Substitutions in a nanobody designed against a NifU family Fe-S cluster assembly protein

A helical glutamate flanked by leucines was the most distinctive residue of the site, which also took in neighbouring helices, a loop and the amino terminus. The target was the SUF system NifU family Fe-S cluster assembly protein from Candidatus Woesearchaeota, and the binder was a 123-residue nanobody (VHH).

Target sequence: MEEIYKENIIDHYKNPRNKREMTSADVVSKEHNPLCGDEVTMYFKVDNGTITEVSFTGEGCAISQAAVSLLTDLIKGKKIEEIKKLPAETVLELLGIQISHTRIRCALLGLKTIHNGFRDR

Starting nanobody: QVQLQESGGGLVQPGGSLRLSCAASGDVSRISAMGWYRQAPGHQRELVAVKSRYRPIAYTESVKGRFTISRDNARKMVYLQMNSLKPEDTAVYYCNAVIFLYSEGYTEMIDYWGQGTQVTVSS

Backbone model:
Amino acid sequence: MEEIYKENIIDHYKNPRNKREMTSADVVSKEHNPLCGDEVTMYFKVDNGTITEVSFTGEGCAISQAAVSLLTDLIKGKKIEEIKKLPAETVLELLGIQISHTRIRCALLGLKTIHNGFRDR
Amino acid sequence: QVQLQESGGGLVQPGGSLRLSCAASGDVSRISAMGWYRQAPGHQRELVAVKSRYRPIAYTESVKGRFTISRDNARKMVYLQMNSLKPEDTAVYYCNAVIFLYSEGYTEMIDYWGQGTQVTVSS
Repeated sequence: MEEIYKENIIDHYKNPRNKREMTSADVVSKEHNPLCGDEVTMYFKVDNGTITEVSFTGEGCAISQAAVSLLTDLIKGKKIEEIKKLPAETVLELLGIQISHTRIRCALLGLKTIHNGFRDR
Repeated sequence: QVQLQESGGGLVQPGGSLRLSCAASGDVSRISAMGWYRQAPGHQRELVAVKSRYRPIAYTESVKGRFTISRDNARKMVYLQMNSLKPEDTAVYYCNAVIFLYSEGYTEMIDYWGQGTQVTVSS
């Protein structure tokens, strides 16, 4: 099981989905991991409470970049109400491997970016 | 605290079909992925197929197009339909379930296993 998920993480790192700037975004959210310097900016278009487009830019390790890439695919078409409540376990399930204590902040950077972007909505 | 019970194994001729079943009980709502592994004598246990909550179904290369994993959530069952069976498919087949836990910066991935069911493909 882990070998297939490791290959998927590498794929999302080398061929990220939805990695681009978005010039007309309704919501822009940026976070960083001060321990390793990983950085993510996420861009969202919203229509009637639903995420219609999502993209990201940034730099980071394979875990953080793959997690964001996987998250952007998951949340397209979802309601804001739903993505505000996404638990950390969702990200762990997307990655599909055991995440060490030293890598957990990398893994959750994208989720933190989503939650912060929609905190007041 | 998940229990898994396999059934459906047996002896079959090359080219035949079998359907393996796995019943899950206990904390089934927490299961993030279920799958099938197999182990032939003298070999390591290898993944056959996995169906997870958020990921596309994955198969090991040697079974693609011949095996199909499916899940009946209402009956808390997972199945492996095995068609066009070959002698190299002979193994003990194990059901697997995975749970991911997160609490205050701590994470754990827990595997649960069934007892295994023998599949033998012989001429």

Numbering runs sequentially along each chain. Every structure and binding outcome here came from computation, not experiment.

In the starting model, that glutamate, target Glu93, formed a salt bridge with binder Arg53 and touched binder Ser32, Tyr54 and Phe100. Each mutant was made from, and compared with, the working design, meaning the best nanobody up to that point.

1. Thr107Ala altered a CDR3 threonine that lay against target Leu92 and Ile104 and made a backbone hydrogen bond to Gln98. Predicted affinity rose, and the substitution was carried forward. Alanine kept the Leu92 contact and the hydrogen bond but gave up Ile104. Elsewhere, binder Tyr106 reached target His101, while binder Arg55 left target Leu94. A smaller side chain may have let the loop settle more comfortably.

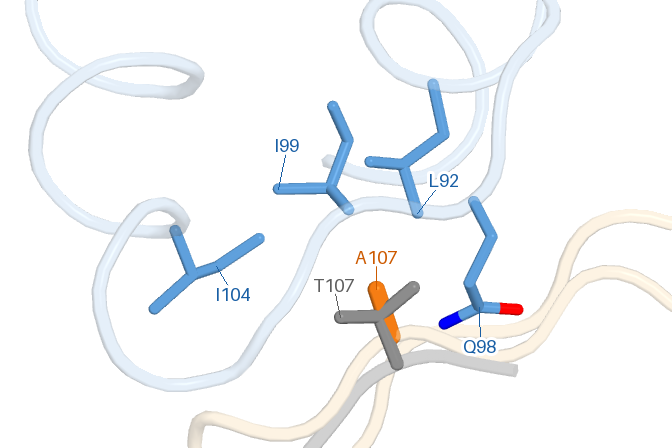
Thr107Ala, with the old side chain in gray, the new one in orange, and target Leu92, Gln98, Ile99 and Ile104 in blue. Only one of the repeated predictions is pictured each time, with dashes for its possible hydrogen bonds; the description keeps to bonds found in a majority of the models.

2. Glu108Asn removed the charge from a CDR3 residue that only grazed target Gln98. Predicted affinity was essentially unchanged, so glutamate stayed. Asparagine made the same marginal contact, suggesting that neither side chain contributed much to the interface.

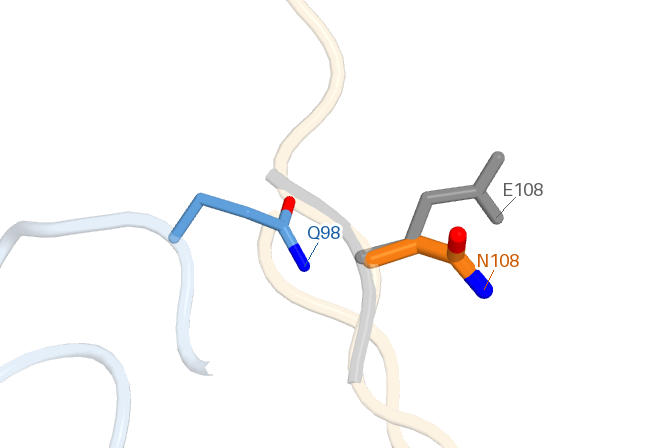
Glu108Asn beside target Gln98.

3. Tyr102Lys replaced a CDR3 tyrosine that rested on target Ala88, Glu89, Ile104 and Leu108, with a backbone hydrogen bond to Glu89. Predicted affinity fell sharply, and tyrosine was retained. The mutant could not be placed reliably on the target. A flexible, charged chain was probably a poor substitute for a broad ring on this largely nonpolar patch.

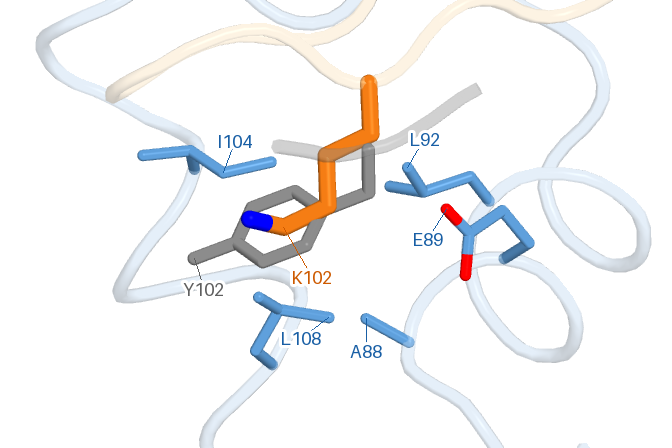
Tyr102Lys with target Ala88, Glu89, Leu92, Ile104 and Leu108.

4. Ala107Tyr introduced a ring where alanine touched target Leu92 and hydrogen-bonded through the backbone to Gln98. The substitution was predicted to destabilize the complex severely and was dropped. No dependable binding geometry emerged. Together with the preference for alanine over threonine, this suggested that there was little room at this position.

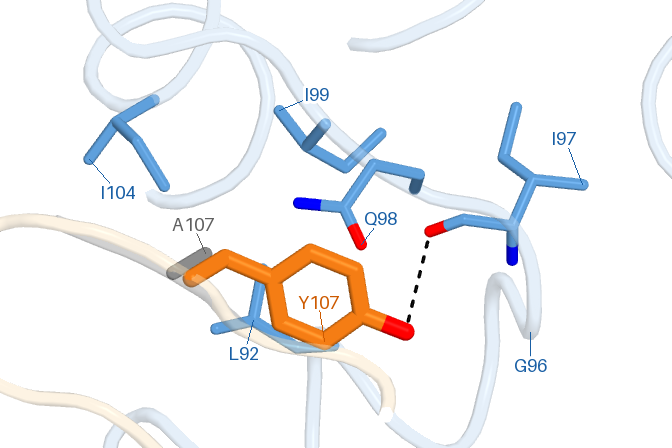
Ala107Tyr with target Leu92, Ile104 and the loop from Gly96 to Ile99.

5. Phe100Trp enlarged the CDR3 ring that sat against target Leu92, Glu93 and Gly96. A large decrease in predicted affinity followed, and phenylalanine remained. The modelled complex was too uncertain for contacts to be assigned. The indole may have been too bulky for the surface where the target helix gives way to a loop.

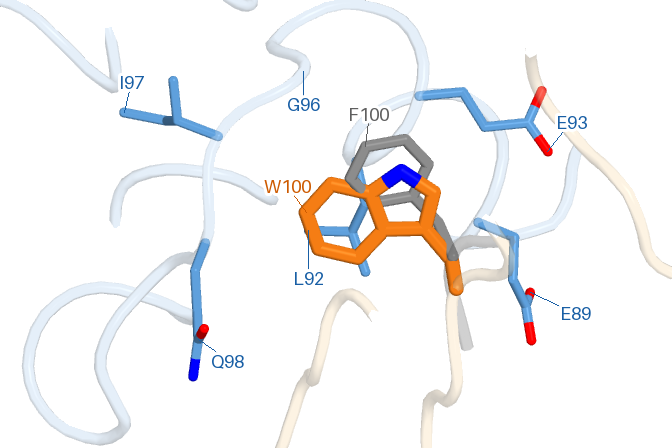
Phe100Trp among target Glu89, Leu92, Glu93, Gly96, Ile97 and Gln98.

6. Ala33Ser added a hydroxyl to a CDR1 residue in faint contact with target Met1. Predicted affinity increased, and this mutant became the working design. Serine had no persistent target partner, and binder Tyr37 lost its hydrogen bond to the backbone of target Met1. These contacts did not explain the gain.

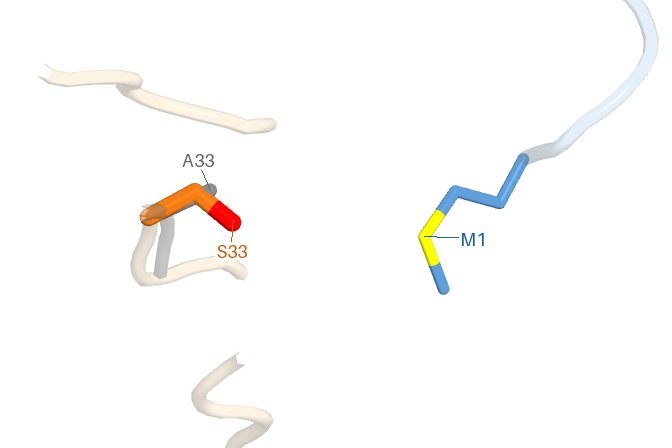
Ala33Ser near target Met1.

7. Met109Lys exchanged a CDR3 methionine that leaned on target Ile97 and Gln98 and made a backbone hydrogen bond to the latter. The substitution was predicted to stabilize the complex and was kept. Lysine lost the Ile97 contact, preserved the interactions with Gln98 and added a hydrogen bond to the backbone of target Gly96. A long chain ending in a donor plausibly suited the loop's accessible carbonyl oxygen.

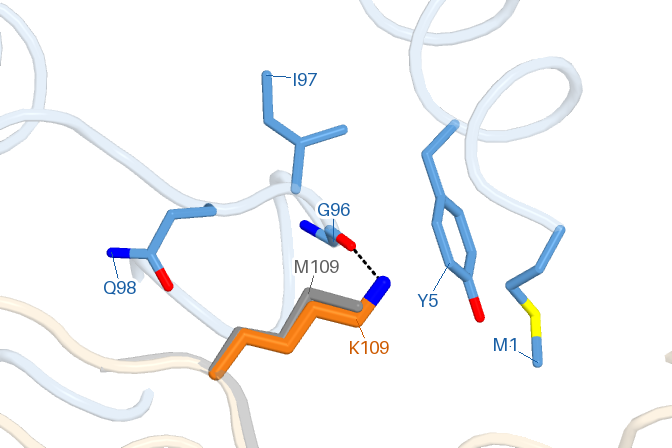
Met109Lys with target Met1, Tyr5, Gly96, Ile97 and Gln98.

8. Ser32Ala took the hydroxyl from a CDR1 serine lying against target Glu93. Predicted affinity held about level, and the working design stood. Alanine still touched Glu93, although binder Lys109 lost its hydrogen bond to target Gly96. The serine hydroxyl therefore appeared dispensable.

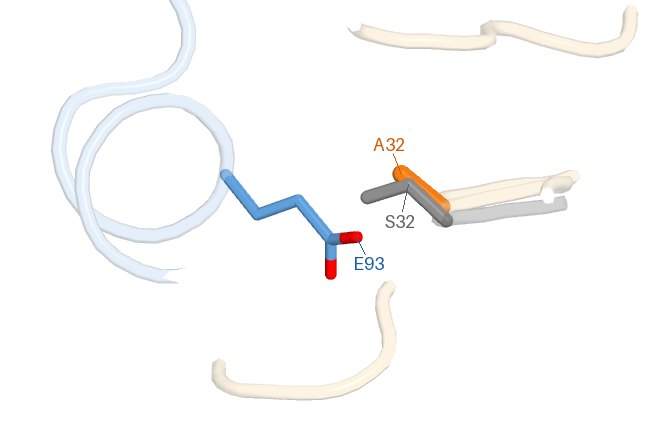
Ser32Ala next to target Glu93.

9. Val50Ile lengthened a CDR2 side chain in contact with target Met1. With no appreciable shift in predicted affinity, valine was retained. Isoleucine also met Met1, and binder Ala58 gained contact with target Ile4. The target's amino terminus seemed to accommodate either branched hydrophobic residue.

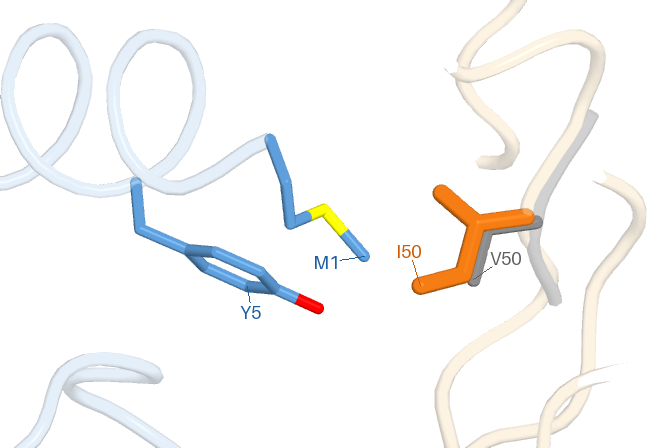
Val50Ile with target Met1 and Tyr5.

10. Arg55Ser shortened a CDR2 residue that, in the working design, rested against target Tyr5. The predicted stability of the complex remained about the same, and the substitution was not adopted. Serine lost Tyr5 and merely brushed target Leu94, implying that the arginine's charge and reach offered little net benefit.

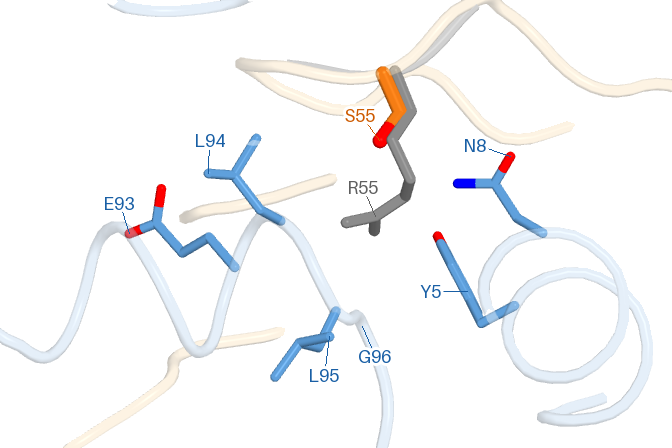
Arg55Ser with target Tyr5, Asn8 and the stretch from Glu93 to Gly96.

11. Gly105Ser added a side chain to a CDR3 glycine that formed a backbone hydrogen bond with target His101. Predicted affinity decreased, so glycine stayed. The hydrogen bond survived, but target Ile104 lost contact with binder Tyr102 and met binder Ala107 instead. Glycine may have allowed a loop conformation that seated the tyrosine better.

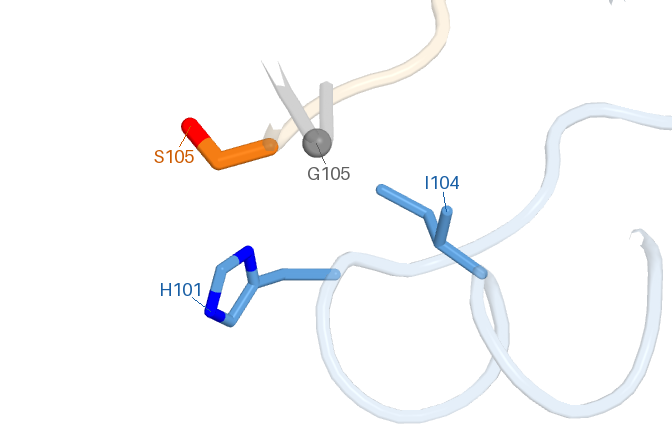
Gly105Ser alongside target His101 and Ile104.

12. Phe100Arg put a positive charge in place of the ring contacting target Leu92, Glu93 and Gly96. There was a steep fall in predicted affinity, and the mutant was set aside. Arginine reached the same residues and hydrogen-bonded to the Gly96 backbone, while binder Tyr102 picked up target Leu92. However, binder Lys109 lost its bond to Gly96 and its packing against target Gln98. Arginine probably matched the surface less well than phenylalanine and may have competed with the similarly charged lysine.

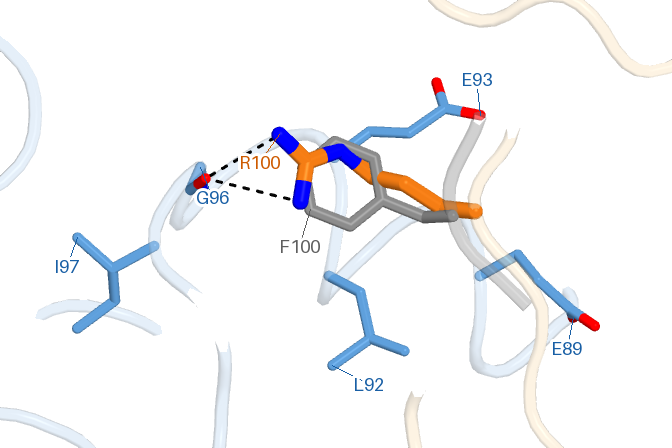
Phe100Arg with target Glu89, Leu92, Glu93, Gly96 and Ile97.

13. Tyr106Asn replaced a CDR3 ring that lay on target His101. Predicted affinity hardly moved, leaving the working design as it was. Asparagine only skimmed His101, binder Gly105 lost its hydrogen bond to that histidine, and binder Leu47 gained contact with target Ile4. Either the His101 interactions were worth little or the new framework contact offset their loss.

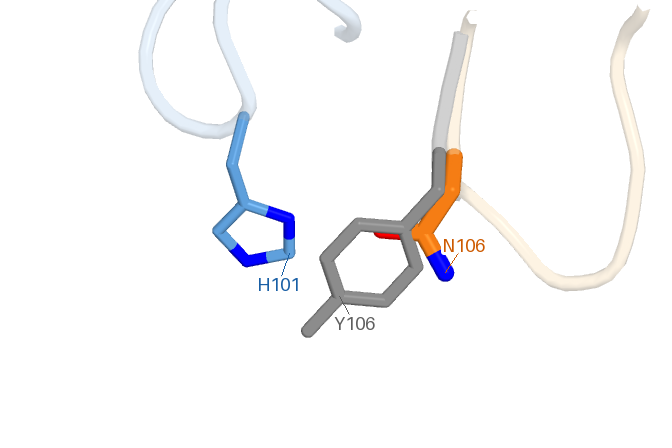
Tyr106Asn beside target His101.

14. Ser32Gln extended the small CDR1 residue that touched target Glu93. This was predicted neither to stabilize nor to destabilize the complex appreciably, and serine was kept. Glutamine maintained the contact and formed hydrogen bonds to target Tyr5 and the Glu93 backbone, while binder Phe100 reached target Ile97. Meanwhile, binder Tyr37 and Tyr54 parted from target Met1 and Thr90, respectively, and binder Lys109 lost its bond to target Gly96. The gains and losses may have cancelled.

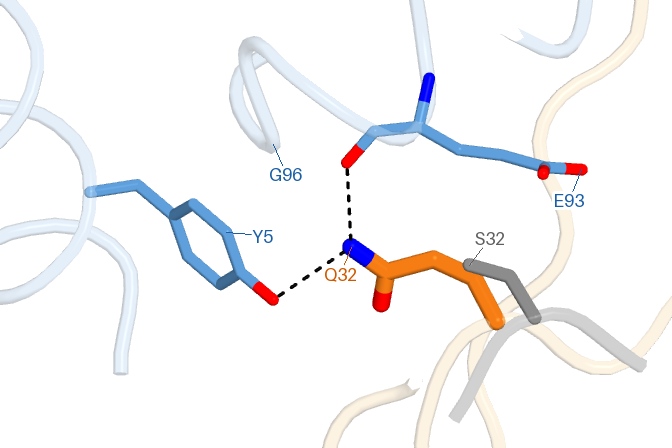
Ser32Gln with target Tyr5, Glu93 and Gly96.

15. Tyr54Asp substituted a short acidic residue for the CDR2 tyrosine spanning target Leu74, Thr90, Glu93 and Leu94. Predicted affinity fell, and tyrosine remained. Aspartate packed only against Leu74 and brought its negative charge close to Glu93. Lost hydrophobic coverage and charge repulsion both probably contributed.

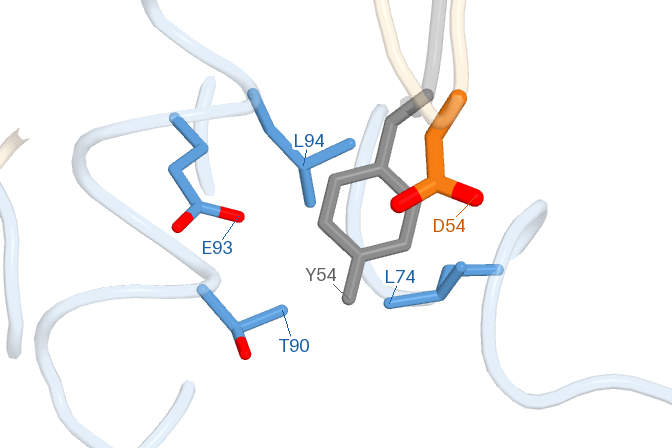
Tyr54Asp among target Leu74, Thr90, Glu93 and Leu94.

16. Phe100Pro placed proline at the CDR3 position whose ring covered target Leu92, Glu93 and Gly96. Predicted affinity decreased greatly, and the substitution was discarded. No trustworthy arrangement of the complex was obtained. Proline presumably could not reproduce the aromatic packing, and its constrained backbone may also have distorted the loop.

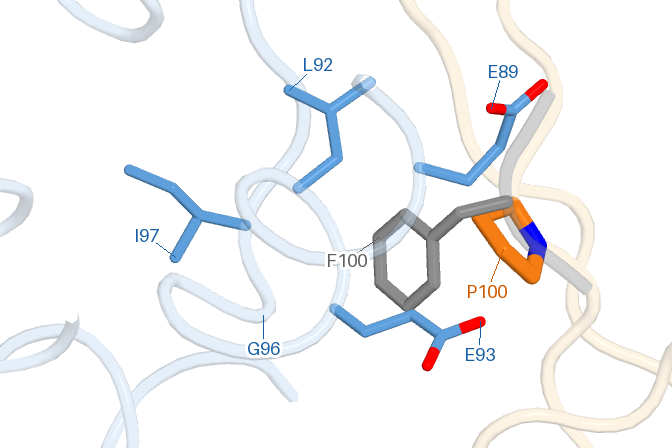
Phe100Pro with target Glu89, Leu92, Glu93, Gly96 and Ile97.

The best design overall carried Ala33Ser + Thr107Ala + Met109Lys. Its predicted affinity was far higher than that of the starting nanobody, and its interface was modelled with confidence.

Final nanobody: QVQLQESGGGLVQPGGSLRLSCAASGDVSRISSMGWYRQAPGHQRELVAVKSRYRPIAYTESVKGRFTISRDNARKMVYLQMNSLKPEDTAVYYCNAVIFLYSEGYAEKIDYWGQGTQVTVSS

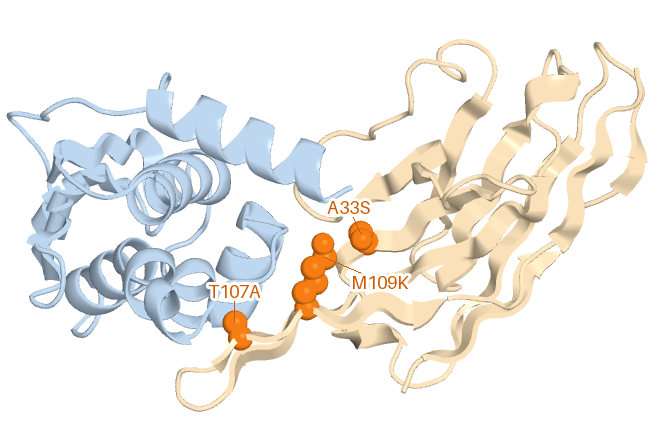
The whole final complex, with the target in pale blue, the binder in pale orange and the side chains that differ from the start as orange spheres.

For this target, the predictions favored aromatic side chains laid across the helical surface around its Glu93. Binder Phe100 appeared to need a close match in size and shape, since tryptophan, arginine and proline each lowered predicted affinity greatly. Binder Tyr102 was strongly preferred to lysine against target Ala88, Glu89, Ile104 and Leu108, and binder Tyr54 was preferred to aspartate beside target Glu93 and Leu94. The salt bridge from binder Arg53 persisted, but its contribution was untested.

Along the rest of CDR3, the models favored glycine at 105, a small alanine at 107, and a lysine at 109 able to reach the target's Gly96 backbone, with backbone hydrogen bonds to target Gln98 preserved. Serine was favored at binder position 33 for no evident reason, whereas positions 32, 50, 55, 106 and 108 tolerated the substitutions tried without benefit. The predictions argued against bulk at binder position 107, charged replacements for the rings at 54, 100 and 102, and assuming that an added hydrogen bond helps when it displaces existing contacts.